# Fitting a nanobody to an EthD domain

The surface this nanobody covers is mostly helical, with aromatic and aliphatic side chains alongside polar and charged ones. It belongs to an EthD domain-containing protein from Sordariomycetes. Every structure here is predicted, and every binding outcome is inferred from those structures rather than measured.

Target sequence: MTYSVLIFTYRKPGTTPEQFRAHYESSHVPLIKEIVGKHFPLSHTRRYIHRTVGKAEGTERNAKSPASVLMGTQADFEYDALAELTFPDVGAFQTFFSIAQQPKNAARIAADEEKFLDRSKTSAVIVGETLVATK

Starting nanobody: EVQVVESGGGLVQPGGSLRLSCAASGFTSRRKNYGMGWYRQAPGNQHERVAIILGAGFSDYPDSVKGRFTISRDNAKNTGYLQMNSLKSEDTAVYYCAASHGLFGYDYYWGQGTQVTVSS

A model of the two together, with the target as the first chain:
């Protein structure tokens, strides 16, 4: 069975959602791929919260970049992106993680994250099961 | 500031065991569950990671110590442990604990190290 993790990320204070997305796509994901090589996940999917320019209540960080909320509050969607990394199995994830965590590699990743993330807010969770219903 | 202090090193015969401790302080209450790792360096060698642990007990080890070393963490005490069993002479090194925040553990806060010597 595949092994997936979700990563919730928040843009660096003082940056725009567009700057965050641009850096994540053009610099960060390529850096991860360079560092881990063939141990890159089967997929690394980024889903960016749709935001507009405007005023929002109930959020300080996104007061001028409201999420397009269908149900819930602005506070429910303070993160800017949800990434899903999927691996063939837990062993593949462990190898990926081991390489990324080597001190030299971890330092490179952290330096890049300081350019676009609020690293104090990043969180990650293991996905239990992924079940798909289709038409 | 995050501070890290290792203890529990010493002289042990081959086949013996040691338990290293890593006391971390200075973490904020919101991020107490930081990642922790154990590294070692023998004279003339580069640092080698020998264990890492994240939240939910996820842990990882290189082949050289897998099955012999076990990392654990007591989040209430902000203390990590490395149980080292079936020690070999090649395990002789200075062992460092590193604490970090974030998924990949890249804001390392290192201790000064504790010597482990495996000799008959």
């Amino acid at each position: 069975m595949t092994y997936s993790v979700l990563i919730f990320t928040y843009r660096k204070p003082g940056t725009t959602p567009e700057q965050f997305r641009a850096h994540y796509e053009s610099s960060h994901v390529p850096l991860i791929k360079e560092i881990v090589g063939k141990h890159f996940p089967l997929s690394h999917t980024r889903r960016y919260i749709h935001r507009t320019v405007g005023k929002a209540e109930g959020t300080e960080r996104n007061a001028k970049s409201p999420a397009s909320v269908l149900m819930g509050t602005q506070a429910d969607f303070e993160y800017d992106a949800l990434a899903e990394l999927t691996f063939p199995d837990v062993g593949a994830f462990q190898t990926f993680f081991s390489i990324a965590q080597q001190p030299k590699n971890a330092a490179r990743i952290a330096a890049d994250e300081e350019k676009f993330l609020d690293r104090s807010k990043t969180s990650a969770v293991i996905v239990g099961e992924t079940l798909v219903a289709t038409k | 500031e995050v501070q890290v202090v290792e203890s529990g090193g010493g002289l042990v015969q081959p086949g013996g065991s040691l338990r290293l401790s890593c006391a971390a302080s200075g973490f904020t209450s919101r991020r107490k569950n930081y990642g922790m790792g154990w590294y070692r360096q023998a004279p003339g060698n580069q640092h080698e990671r020998v264990a890492i642990i994240l939240g939910a007990g996820f842990s990882d080890y290189p082949d050289s110590v897998k099955g012999r070393f076990t990392i654990s963490r007591d989040n209430a005490k902000n203390t990590g442990y490395l149980q080292m069993n079936s020690l070999k002479s090649e395990d002789t090194a200075v062992y460092y604990c590193a604490a970090s925040h974030g998924l990949f553990g890249y804001d390392y806060y290192w201790g000064q190290g504790t010597q482990v010597t495996v000799s008959s």

Numbering runs sequentially along each chain, without an antibody numbering scheme. Substitutions are always in the binder, and each design modifies the best one so far, the incumbent.

## F58Y

Problem: Binder F58, in CDR2, rests against target F93, Q94 and F97. Does adding a hydroxyl with F58Y hurt binding?

Solution: Yes, it hurts predicted binding. The variant cannot be placed reliably, so its contacts are unknown. The hydroxyl may be costly to bury in this largely nonpolar patch.

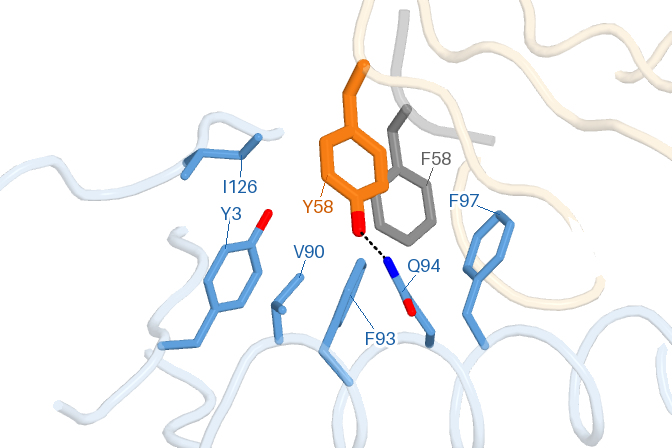
F58Y near target F93, Q94 and F97, with the old side chain gray, the new one orange and target residues blue. In every panel, a dashed line is a polar contact in that particular model; some don't hold up in repeat predictions, and the text doesn't count them.

## D60T

Problem: Binder D60, in CDR2, hydrogen-bonds to target S98. After D60T, does the nanobody attach better?

Solution: No, it is predicted to attach about as before, and the incumbent stays. Threonine trades the hydrogen bond for contact with target Q94, perhaps an even exchange.

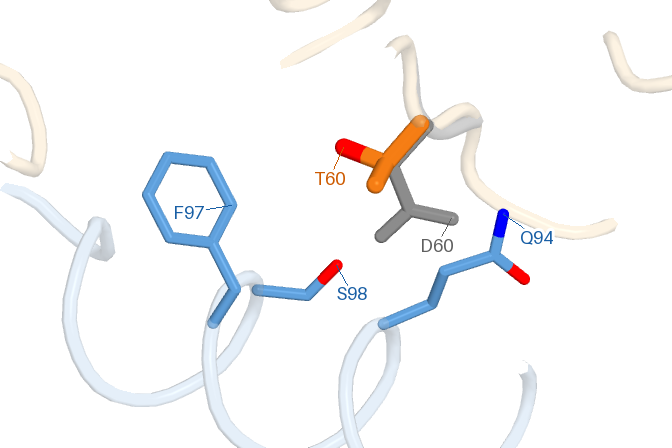
D60T beside target Q94, F97 and S98.

## D60R and Y108F

Problem: Binder D60 bonds to target S98, while Y108, in CDR3, grazes target A106. What would you expect D60R with Y108F to do to binding?

Solution: Probably weaken it greatly. No dependable pose emerges. A long, positive arginine may not fit where aspartate did, but its effect cannot be separated from the loss of the tyrosine hydroxyl.

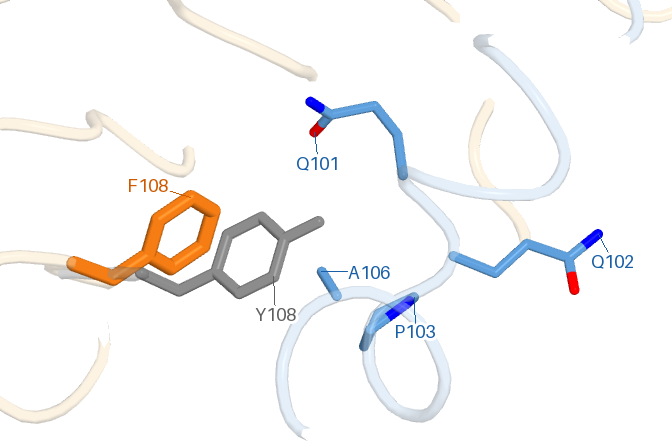
Y108F, overlaid on the earlier design's pose, near target Q101, P103 and A106.

## Y106D and Y108Q

Problem: Binder Y106, in CDR3, lies against target I109, E113 and R119 and hydrogen-bonds to E113. Binder Y108 skims target A106. Is the Y106D, Y108Q design at least as good as the incumbent?

Solution: Yes, it is predicted to match the incumbent, though it does not replace it. D106 touches target A110 and forms a salt bridge with R119, while Q108 makes no lasting contact. The bridge may offset lost packing, including that of binder L103 against target I7 and A124.

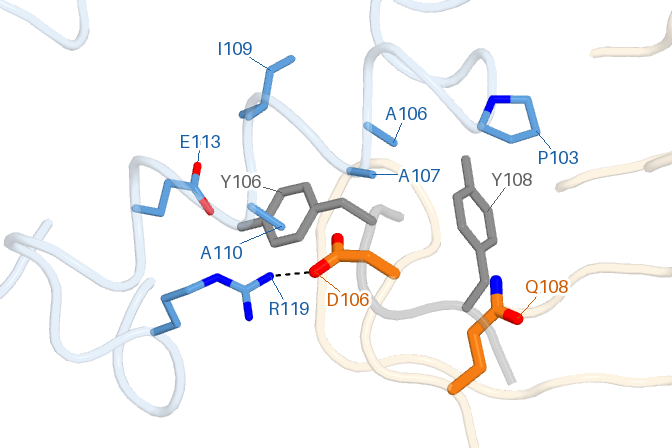
Y106D and Y108Q with target I109, A110, E113 and R119.

## F58W

Problem: F58W enlarges the ring that meets target F93, Q94 and F97. Is this a better, worse or equivalent binder?

Solution: A worse binder, by prediction, with no trustworthy pose. Since tyrosine also does worse, this site may have little room for anything larger or more polar than phenylalanine.

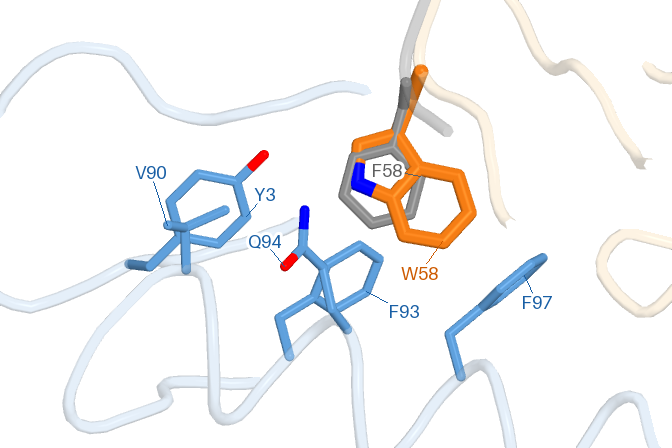
F58W near target F93, Q94 and F97.

## Y106L

Problem: Y106L removes the ring that contacts target I109, E113 and R119, along with its hydrogen bond to E113. How does affinity change?

Solution: Predicted affinity is about unchanged, so tyrosine stays. Leucine settles against target A106 instead, suggesting that the tyrosine's contacts are replaceable.

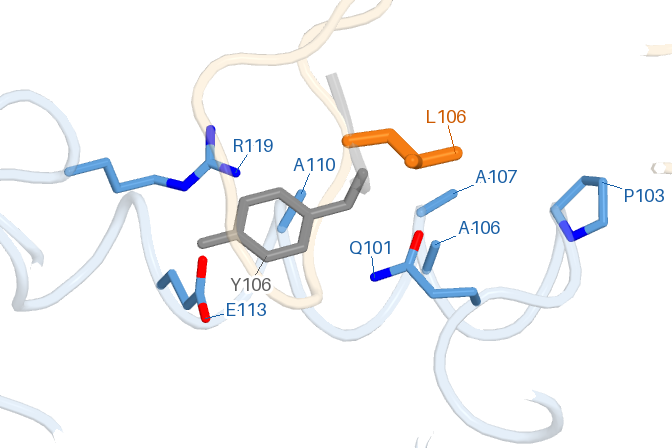
Y106L with target A106, E113 and R119.

## G102S and D107P

Problem: In CDR3, binder G102 has no steady partner. Binder D107 forms a salt bridge with target R119 but also sits near the negative target E114. Do G102S and D107P hurt binding?

Solution: No, they help predicted binding, and both enter the incumbent. S102 hydrogen-bonds to target E113, while P107 makes no persistent contact. The new bond, relief of charge repulsion or a stiffer loop could each contribute, and this design cannot tell them apart.

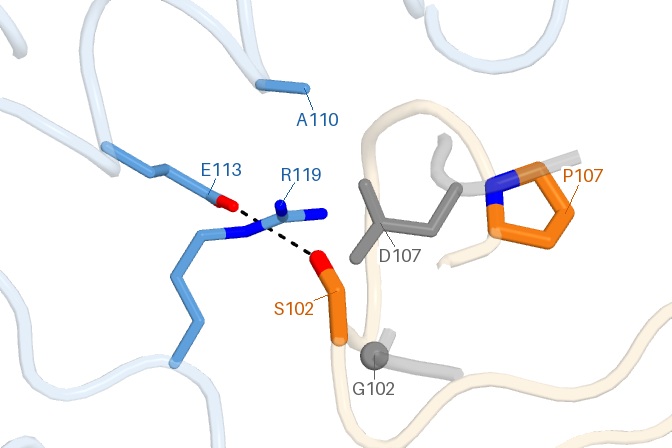
G102S and D107P near target A110, E113 and R119.

## Y108D

Problem: In the new incumbent, binder Y108 hydrogen-bonds to target E114 and R119 and leans on the arginine. After Y108D, does the nanobody attach better?

Solution: Yes, it is predicted to attach better, and Y108D is carried forward. Aspartate forms a salt bridge with target R119, plausibly restoring the charge pairing that position 107 once supplied. Binder R49 and D60 also gain hydrogen bonds to target Q101, although binder S102 and L103 lose theirs to the target.

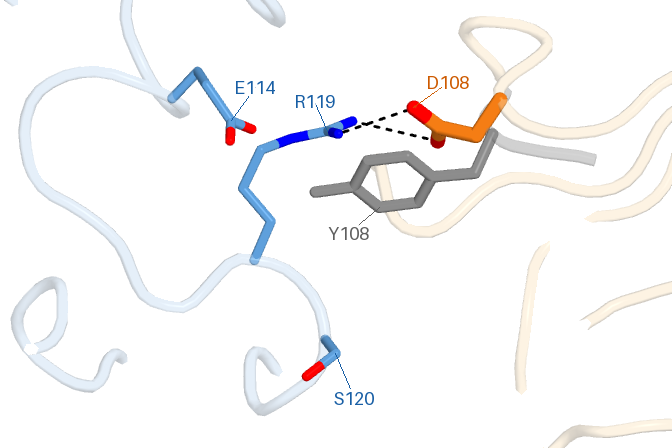
Y108D beside target E114, R119 and S120.

## Y106W

Problem: Binder Y106 now lies across target A106, A107 and A110. What would you expect Y106W to do to binding strength?

Solution: Probably nothing, according to the prediction, so the incumbent stands. Tryptophan contacts target P103 and A106, and its backbone hydrogen-bonds to that alanine's backbone. Hydrogen bonds are both gained and lost elsewhere, and the changes may cancel.

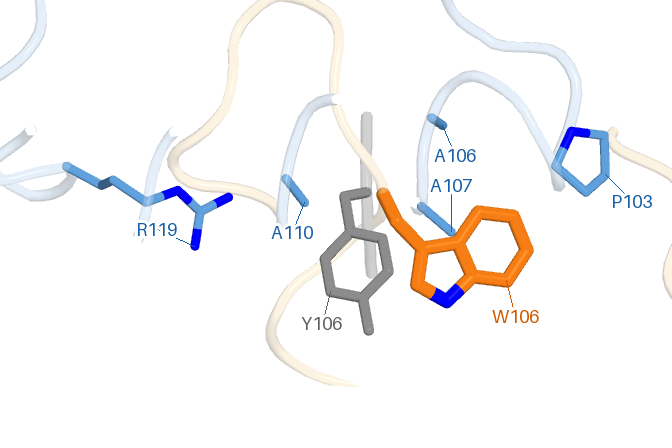
Y106W with target P103, A106, A107 and A110.

## F104D

Problem: Binder F104, in CDR3, nestles among target F96, F97, A100, Q101 and I109. You need a binder at least as good as the incumbent. Does F104D clear that bar?

Solution: No, it is predicted to fall short. Aspartate touches target A106 and I109 and comes close to the like-charged E113. The likely cost is lost aromatic packing, compounded by repulsion.

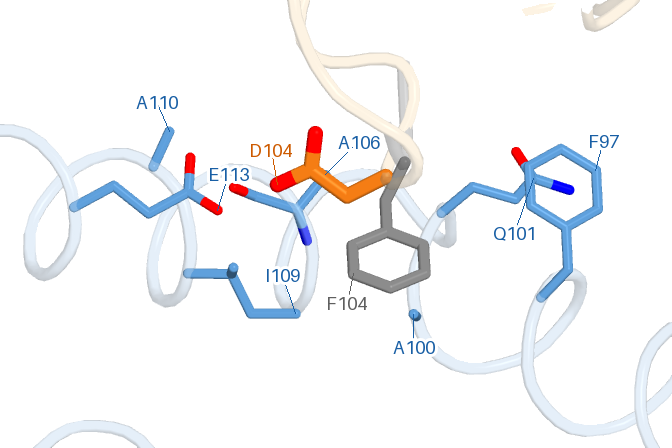
F104D near target F97, A106, I109 and E113.

## S102R and D108E

Problem: Binder S102 only brushes target E113 and R119, while binder D108 pairs with R119. Do S102R and D108E make a better, worse or equivalent binder?

Solution: An equivalent one, as modelled, and neither substitution is kept. R102 presses against target R119 despite their shared charge, and E108 loses the salt bridge. Binder S59 and D60 gain bonds to target Q94, but the contacts do not clearly explain the tie.

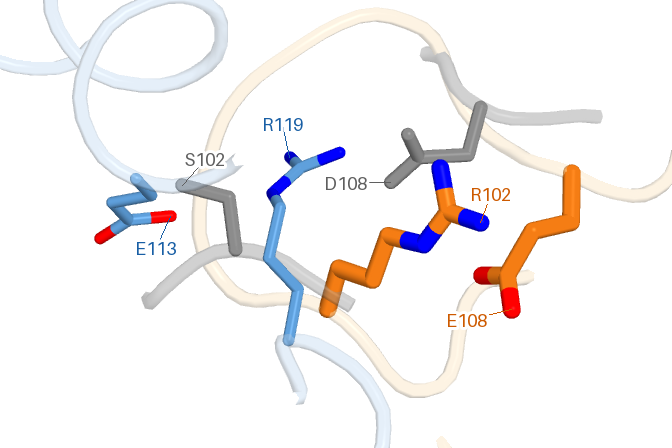
S102R and D108E beside target E113 and R119.

## H101D and F104M

Problem: In CDR3, binder H101 touches target R119 and S120, and binder F104 occupies the patch around target F96, F97 and I109. How do H101D and F104M change affinity?

Solution: They lower predicted affinity. D101 keeps only target S120. Methionine still reaches target F96, F97 and A100 and gains a backbone bond to Q101, but loses I109. Thinner packing at either position could be responsible.

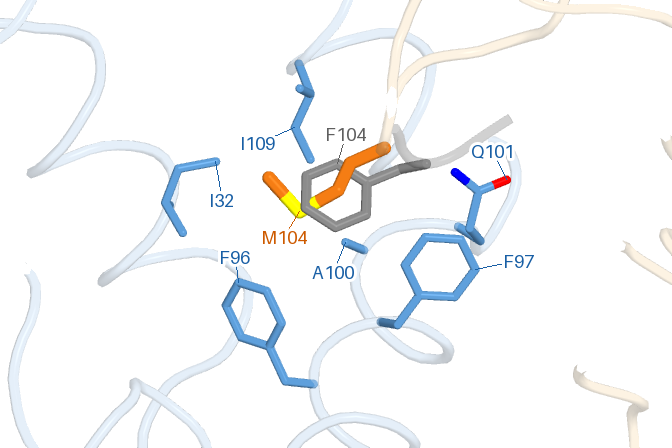
F104M among target F96, F97, A100, Q101 and I109.

## R31F and Y106R

Problem: Binder R31, in CDR1, hydrogen-bonds to the backbone of target S120, K121 and T122. Binder Y106 covers target A106, A107 and A110. Do R31F and Y106R hurt binding?

Solution: Yes, predicted binding suffers. F31, whose side chain cannot donate those bonds, has no stable contact. R106 leaves the alanines and makes a backbone hydrogen bond with target R119. Either substitution could account for the decline.

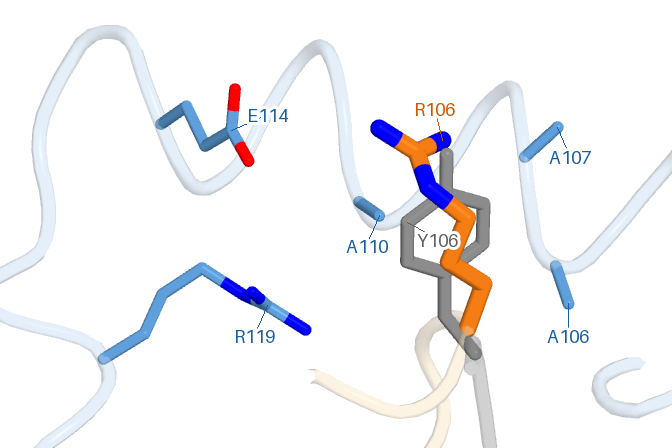
Y106R near target A106, A110, E114 and R119.

## L103Y

Problem: Binder L103, in CDR3, makes only glancing contact with target I7, F97 and A124. After L103Y, does the nanobody attach better?

Solution: No, it is predicted to attach far less well. Tyrosine rests on target A124, which does not explain so large a drop. One possibility is that the site cannot comfortably hold a rigid ring with a polar tip.

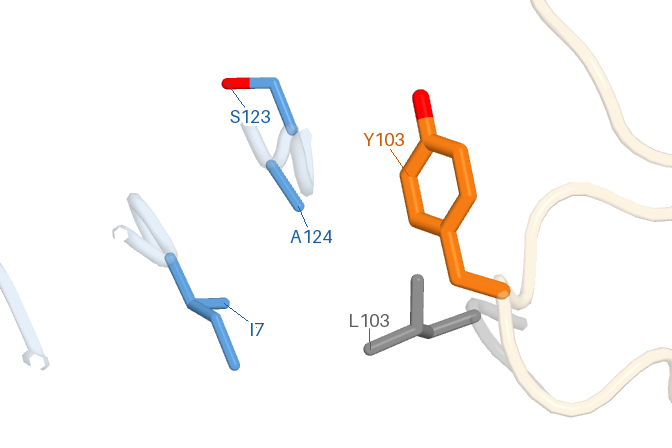
L103Y beside target I7, S123 and A124.

## Y106G

Problem: Y106G removes the side chain lying over target A106, A107 and A110. What would you expect that to do to binding?

Solution: Strengthen it, the prediction says, and this design becomes the incumbent. The glycine backbone hydrogen-bonds to the backbone of target A106, and binder S102 regains its bond to target E113. The tryptophan design makes both bonds without improving, so they are not the whole explanation. Glycine may let the loop approach the helix with less strain.

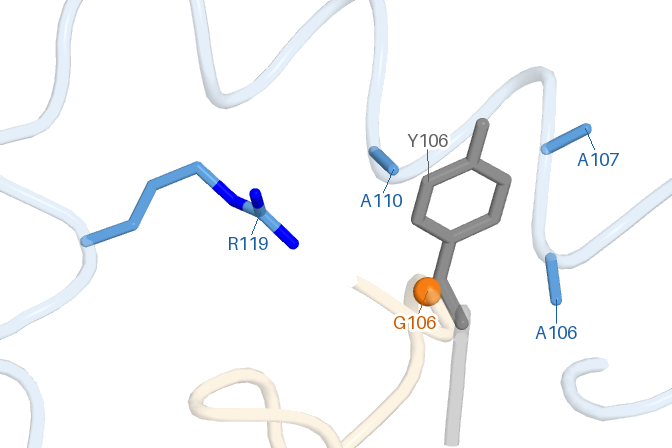
Y106G with target A106, A107 and A110.

## G35L

Problem: Binder G35, in CDR1, has no regular contact with the target. Is G35L at least as good as the incumbent?

Solution: Yes, it is predicted to match the incumbent, so glycine stays. Leucine also finds no steady partner, which probably explains why the added bulk matters little.

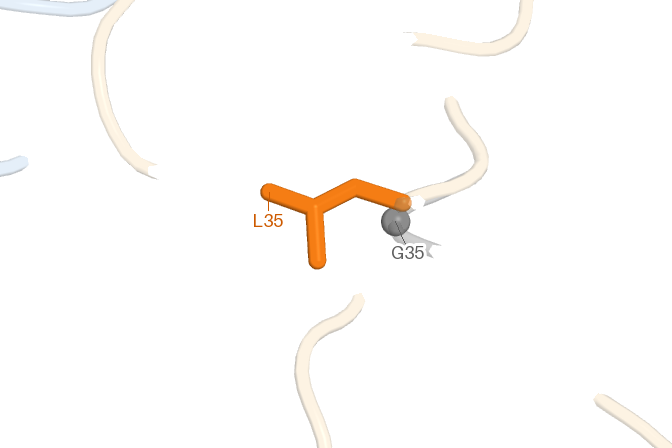
G35L, with no target residue close enough to draw.

## The resulting nanobody

The best design carries G102S, Y106G, D107P and Y108D, all in CDR3. It is predicted to bind far better than the starting nanobody, and its interface is modelled with confidence.

Final sequence: EVQVVESGGGLVQPGGSLRLSCAASGFTSRRKNYGMGWYRQAPGNQHERVAIILGAGFSDYPDSVKGRFTISRDNAKNTGYLQMNSLKSEDTAVYYCAASHSLFGGPDYWGQGTQVTVSS

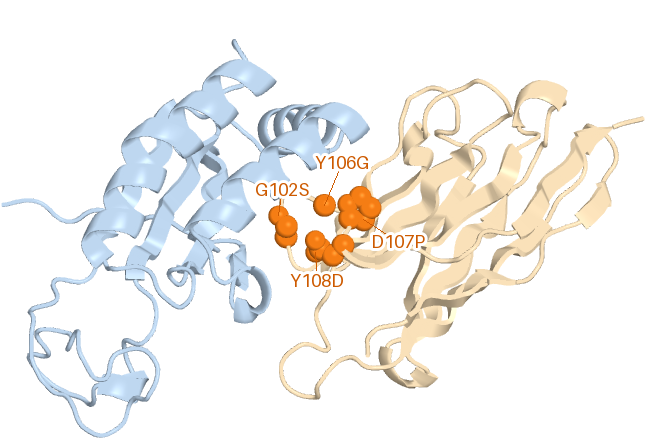
The whole final complex, with the target pale blue, the binder pale orange and side chains that differ from the start as orange spheres.

## What this target wants

The predictions favor a closely fitted nonpolar core. Binder F104 sits among target I7, L85, F93, F96, F97 and I109, while binder L103 meets target I7 and A124. From CDR2, binder I52, L54 and F58 gather around target F97.

Around that core, they favor short polar side chains: aspartate at binder 108 for target R119, and serine at 102 for target E113, introduced together with proline at 107. Binder position 106 accepts several side chains but does best as glycine, bonded backbone to backbone with target A106.

They disfavor larger, more polar rings at binder 58, tyrosine at 103 and a negative charge at 104. Keeping binder R31 and H101 and avoiding arginine at 60 also looks prudent, though that evidence comes only from paired substitutions.